The target is a periplasmic protein from Neisseria bacilliformis.

Target sequence: MNKKTALLTALVLAASVHAAQAKDIKIQENSAGLPAPLTQNLANTAVSMGVQEPLTIKKSGEGVSISGSNATRCNIKLNDGKIAGVSCK

Starting binder: SKEDERAIEEVVRIIAEGLKEGGEIDHQTFFQVIFRAKDMKPKLLKELKKKIEKEFPEDNPDIKIILEAIKQKIERKEKALQ

Backbone model:
């Protein structure tokens, strides 16, 4: 009678997938409070635009500001979890 | 070059596939487009931008956002060459 243990194992596996994606980019600070899949894609987008790790992710209006160890900084506007604008200096 | 043409075609296919579900690009598709473009040199990025402008509606808000991001990559890469 240990079906509760199997359920917990399945939930851990799902969380491990999201955590593994987040660990691929070094984030030293994240105060934006967004779901992990969105956070990972925004972080990866910023790195692909030229921001260098480790990242600082902060809430900025309806979106986020992402900065890192170089001068490049990205502001990403969001609308209901959808990218509504990207501005990287 | 054949490699450059394949790279552009891959990005176009990713955008087309993303638009099939409601005419909108979600954040995962947006990331894949930018990721595939990240190492392209300015000349190839300009070709990619022209191809996207030709293949997709210019008034689609998500296409505008993608094109603006590519433009920013071109500007930053060209500035780095100076």
């Amino acid at each position: 009678m240990n079906k509760k243990t199997a359920l917990l194992t399945a939930l851990v596996l799902a969380a491990s997938v999201h955590a593994a994606q987040a660990k691929d980019i070094k984030i030293q600070e994240n105060s934006a409070g967004l779901p992990a899949p969105l956070t990972q894609n925004l972080a990866n987008t910023a790195v692909s635009m030229g921001v260098q790790e480790p990242l600082t992710i902060k809430k900025s209006g309806e979106g986020v500001s992402i900065s890192g160890s170089n001068a490049t900084r990205c502001n990403i506007k969001l609308n209901d979890g959808k990218i509504a604008g990207v501005s990287c200096k | 070059s054949k490699e450059d043409e394949r790279a552009i075609e891959e990005v176009v296919r990713i955008i087309a596939e993303g638009l099939k579900e409601g005419g909108e690009i979600d954040h995962q598709t947006f990331f894949q487009v930018i990721f595939r473009a990240k190492d392209m040199k300015p000349k190839l990025l300009k070709e990619l931008k022209k191809k996207i402008e030709k293949e997709f509606p210019e008034d689609n808000p998500d296409i505008k956002i993608i094109l603006e991001a590519i433009k920013q990559k071109i500007e930053r890469k060209e500035k780095a060459l100076q």

Every structure and binding effect here is a computed estimate, not a measurement.

In the binder's second helix, Phe30 rests against target Thr45, Ile83 and Val86. Which is predicted to bind more tightly, the p.Phe30His variant or the starting design? The starting design, by far, so it remains the template, the best design so far. The variant finds no reliable placement, probably because polar histidine suits this largely hydrophobic patch poorly.

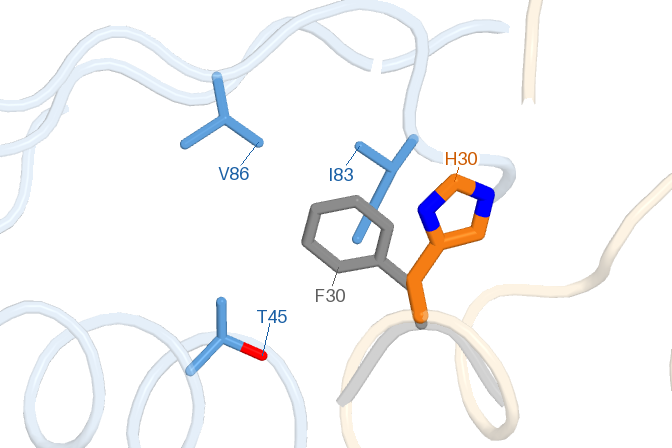
The p.Phe30His swap overlaid on the template's pose near target Thr45, Ile83 and Val86, with the old side chain gray, the new one orange and target residues blue. These views use one predicted model apiece and draw its polar contacts as dashes; a bond that most other predictions lack is treated as absent in the text.

Ile65, in the binder's fourth helix, lies across target strand residues Ile83, Ala84 and Gly85. Suppose p.Ile65Ser were introduced: what would happen to predicted binding? It would weaken greatly. Serine hydrogen-bonds to the Ala84 backbone, but that apparently cannot replace the lost nonpolar cover.

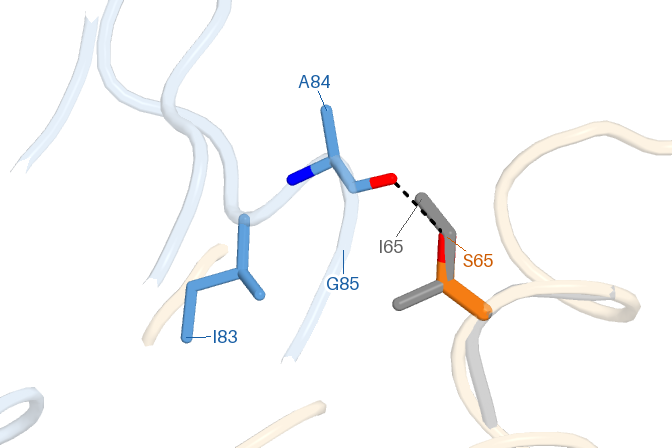
The p.Ile65Ser swap beside target Ile83, Ala84 and Gly85.

Binder His27 touches target Leu38, Asn41 and Ile83, hydrogen-bonding to Asn41. What happens if we pair p.His27Thr with p.Ile65Phe, over the target strand? Modelled binding gets much weaker. Both new residues keep their predecessors' partners, and Thr27 adds target Lys82, so the contacts leave the loss unexplained.

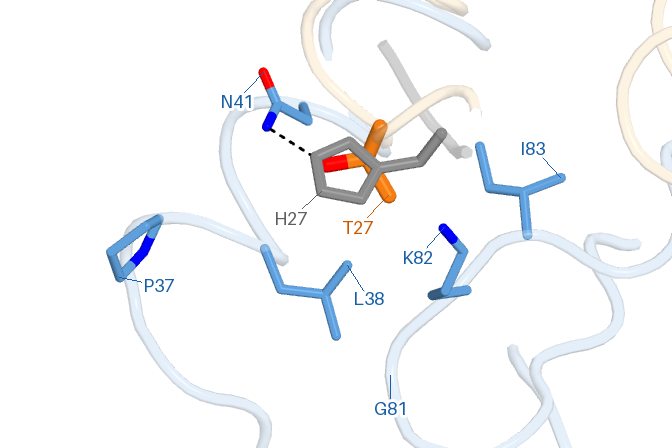
The p.His27Thr swap near target Leu38, Asn41, Lys82 and Ile83.

Binder Ile34 sits against target Ser48 and Met49, while binder Arg76 hydrogen-bonds to target Thr72 and the Lys89 backbone. Is p.Ile34His with p.Arg76Leu predicted to enhance affinity, reduce it or leave it alone? To reduce it sharply, with no dependable pose. Polarity beside methionine or the loss of arginine's hydrogen bonds could be responsible.

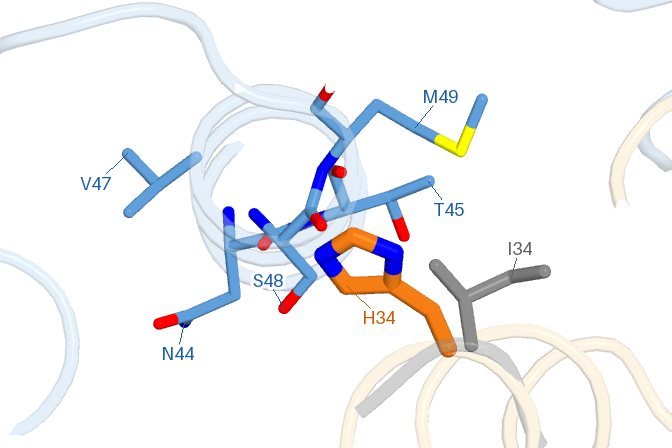
The p.Ile34His swap overlaid on the template's pose near target Thr45, Ser48 and Met49.

The next step combines p.Gln28Arg, where the binder grazes target Asn41, with p.Arg76Lys, beside target Thr72 and Lys89. Which should bind more tightly, variant or template? The variant is predicted to, and it becomes the template, carrying both swaps forward. Arg28 still only grazes Asn41, and Lys76 touches Thr72 but lets go of Lys89. These contacts do not explain the gain, and neither swap can claim it alone.

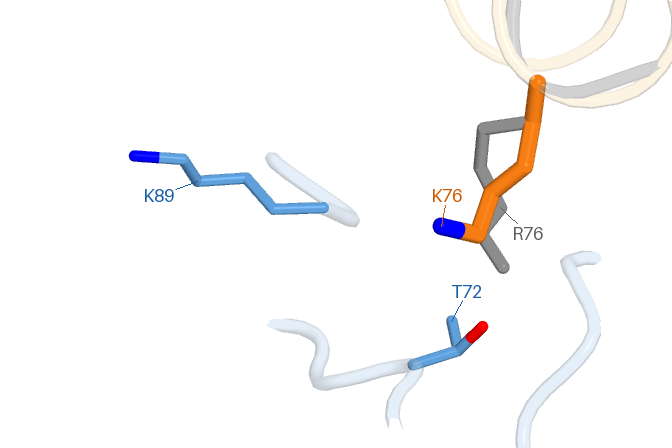
The p.Arg76Lys swap beside target Thr72 and Lys89.

Binder Arg36 hydrogen-bonds to the backbone of target Ser16. Suppose we made p.Arg36Asn: how would predicted binding respond? It would hardly change, and the template stays. Asparagine makes no lasting target contact, suggesting that this bond outside the main site contributes little.

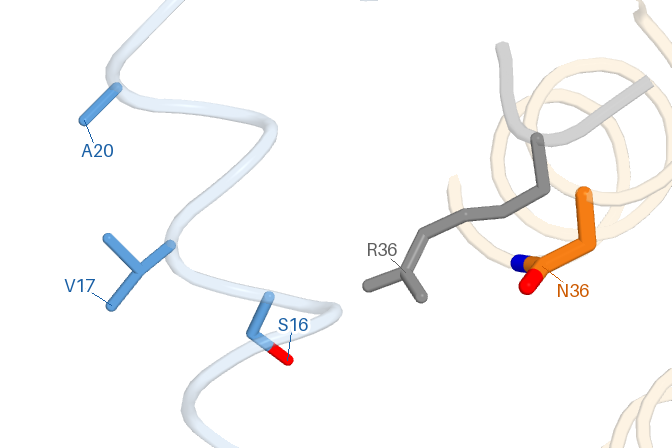
The p.Arg36Asn swap near target Ser16, Val17 and Ala20.

Binder Ala69, in the fourth helix, touches target Met49. What happens with p.Ala69Val? Predicted binding falls steeply. Valine reaches both Met49 and target Val86, but binder Ile34 loses its hold on Ser48 and Met49. The extra bulk may prop the surfaces apart, gaining a contact at a neighbour's expense.

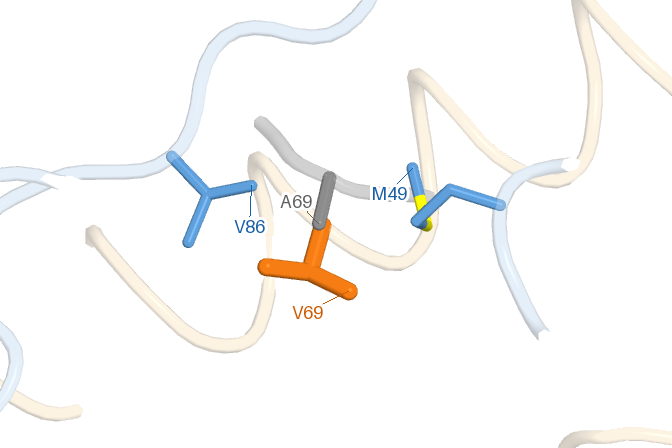
The p.Ala69Val swap beside target Met49 and Val86.

Binder Gln32 leans on target Ala20. How would you categorise the modelled effect of p.Gln32Trp on affinity? As neutral, so it is not adopted. Tryptophan finds no stable partner, and binder Phe35 also leaves Ala20. A large ring seemingly adds little without a surface to settle on.

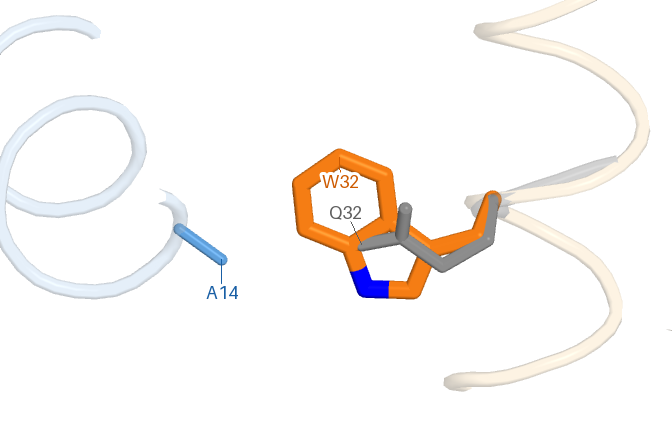
The p.Gln32Trp swap with target Ala14.

Target Lys82 is touched by binder loop residue Glu24 and forms a salt bridge with binder Asp62. Compare a variant carrying p.Glu24Ala and p.Asp62Glu with the template: which is predicted to hold tighter? The template, by a wide margin. Ala24 still touches Lys82, but Glu62 makes no consistent contact, and binder Ala69 parts from target Met49. Removing one acid and lengthening the other plausibly leaves the lysine poorly paired.

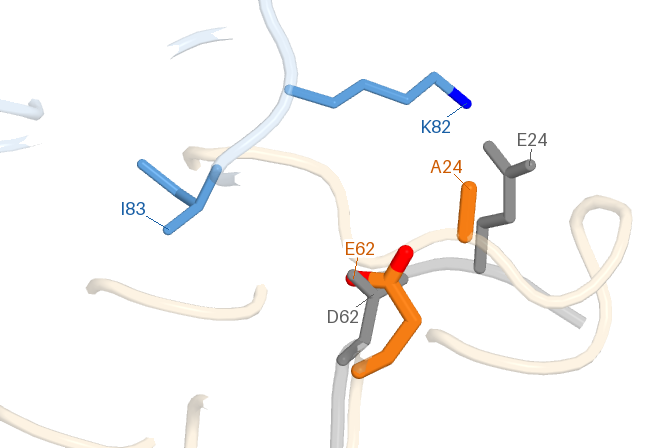
The p.Glu24Ala and p.Asp62Glu swaps near target Lys82 and Ile83.

Binder Ile25 just brushes target Lys82, and Arg36 bonds to the target's Ser16 backbone. Suppose p.Ile25Tyr and p.Arg36Lys came together: what would the prediction be? Much weaker binding. Tyr25 only skims Lys82, Lys36 has no regular partner, and the pose shifts, costing binder His27 its contact with target Leu38 and its hydrogen bond to Asn41. Since asparagine was tolerated at 36, the bulky tyrosine is the likelier cause, though it was not tested alone.

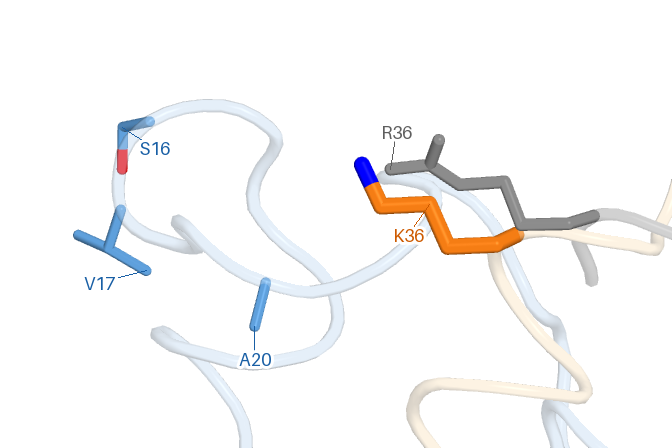
The p.Arg36Lys swap near target Ser16, Val17 and Ala20.

What happens if we go with p.Glu24Ile, in the binder loop touching target Lys82? Computed binding gets weaker. Isoleucine keeps that contact, but binder Asp62 loses its salt bridge and Ala69 slips off target Met49. As with the step containing alanine here, this suggests that an acid at 24 helps position the lysine.

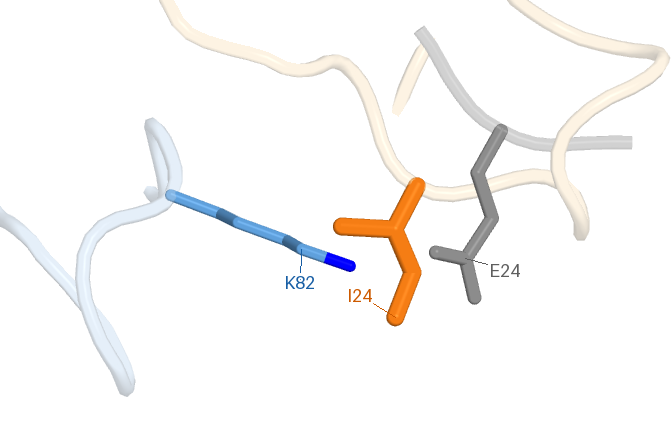
The p.Glu24Ile swap beside target Lys82.

Binder Phe31, in the second helix, now contacts target Ala22 and Asn44. Categorise p.Phe31Ala: is it expected to be affinity-enhancing, affinity-reducing or affinity-neutral? Affinity-enhancing in the prediction, and it joins the template. Alanine settles against target Asn41. The ring may have been an awkward fit among polar asparagines, with a methyl group letting the helix sit more comfortably.

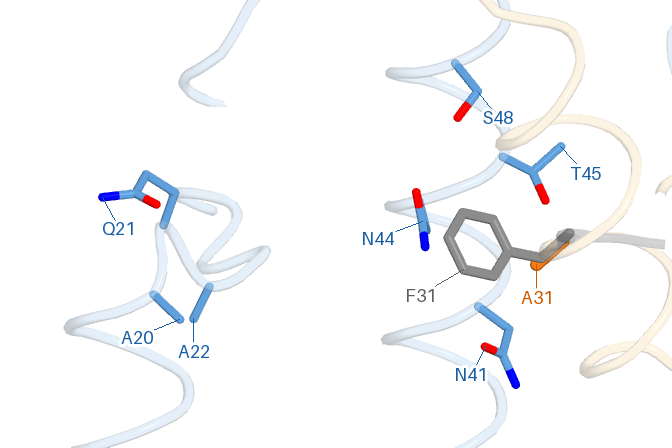
The p.Phe31Ala swap near target Ala22, Asn41, Asn44 and Thr45.

Binder Ala69 meets target Met49, while binder Gln72 touches target Ser87 and hydrogen-bonds to the backbone of Val86 and Cys88. Which is modelled as the tighter binder, the template or a variant with p.Ala69Ile and p.Gln72Arg? The template, by far, and the variant has no trustworthy pose. Crowding at 69 would echo the valine result, but losing glutamine's amide, which can both donate and accept hydrogen bonds along a strand, could also matter.

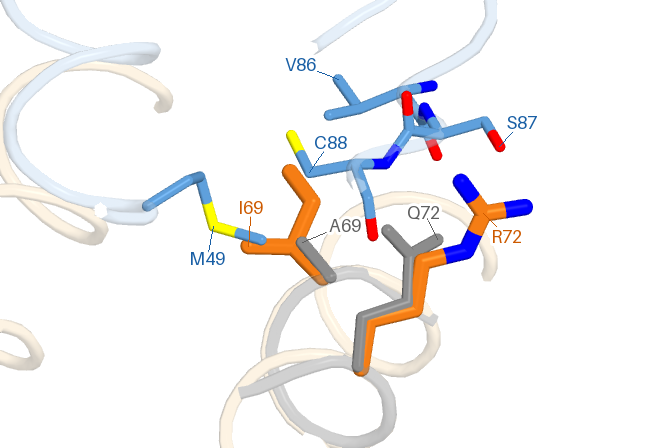
The p.Ala69Ile and p.Gln72Arg swaps overlaid on the template's pose near target Met49, Val86, Ser87 and Cys88.

Binder Ile65 currently covers target Ile83 and Ala84, and Ala69 adjoins target Met49. Suppose we introduced p.Ile65Val with p.Ala69Lys: what would become of predicted binding? It would drop severely, leaving no credible placement. A long, charged lysine in alanine's snug nonpolar spot is the likely trouble, although this step cannot separate the swaps.

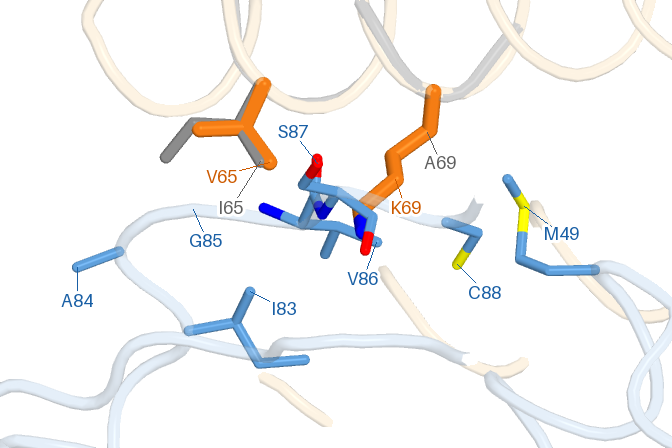
The p.Ile65Val and p.Ala69Lys swaps overlaid on the template's pose near target Met49 and residues Ile83 to Cys88.

Binder Phe30 still spans target Thr45, Ile83 and Val86. What happens with p.Phe30Leu? Predicted binding weakens. Leucine retains only Ile83 from that patch. Taken with the histidine result, this suggests that the site needs both phenylalanine's reach and its nonpolar character.

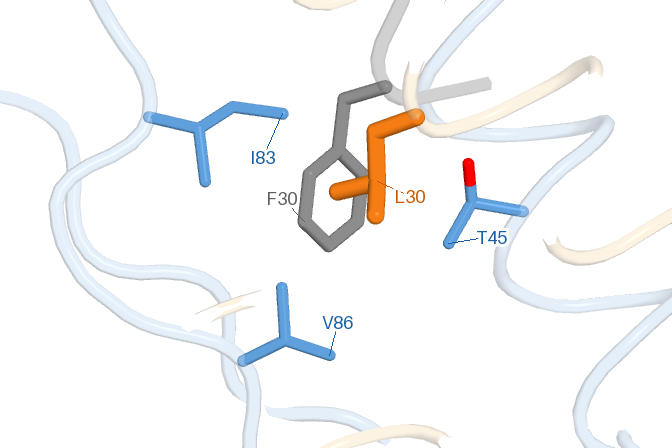
The p.Phe30Leu swap near target Thr45, Ile83 and Val86.

How would you classify p.Ile65Val alone, where the binder covers target Ile83 and Ala84? Its predicted effect on affinity is neutral, and the template stands. Valine touches target Ala84 and Gly85, apparently preserving enough of the cover that serine lacked. This points to Lys69 as the main problem in the earlier pairing.

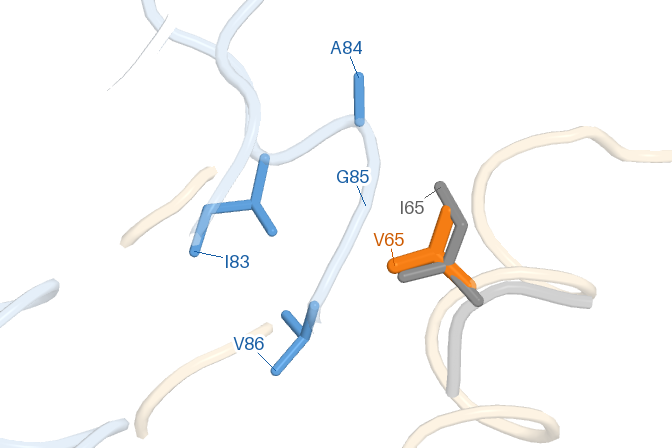
The p.Ile65Val swap beside target Ile83, Ala84, Gly85 and Val86.

The best design overall carries p.Gln28Arg, p.Phe31Ala and p.Arg76Lys. It has a confidently modelled interface and is predicted to bind far better than the starting design.

Final binder: SKEDERAIEEVVRIIAEGLKEGGEIDHRTFAQVIFRAKDMKPKLLKELKKKIEKEFPEDNPDIKIILEAIKQKIEKKEKALQ

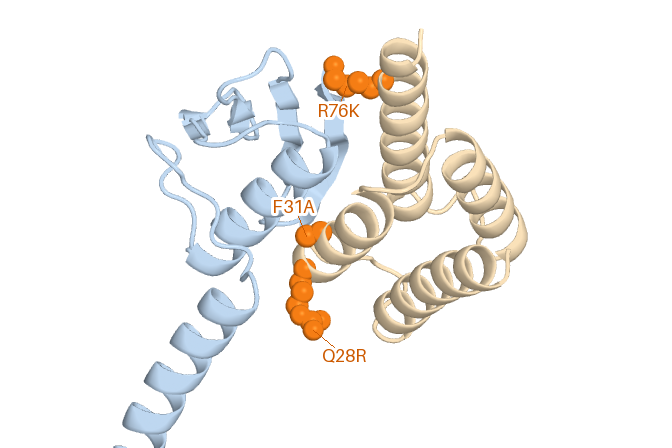
The final complex, with the target pale blue, the binder pale orange and side chains that differ from the start as orange spheres.

The predictions favor a closely fitted nonpolar centre. Binder Phe30 spans target Thr45, Ile83 and Val86, isoleucine or valine at 65 covers the strand around target Ala84, and Ile34 and a small Ala69 meet target Met49. At 31, facing target Asn41, alanine is preferred to phenylalanine.

Around this centre, the favored design keeps polar partners: binder His27 for target Asn41, Glu24 and Asp62 for target Lys82, Gln72 for the target's Val86 and Cys88 backbone, Lys73 for its Ser48 backbone, and Lys76 for its Thr72. Most were never changed alone, so their individual worth is uncertain. Binder positions 32 and 36 appear more forgiving. The predictions argue against polar replacements at 30 or 65, a smaller side chain at 30, anything larger than alanine at 69, and removing the acids near target Lys82.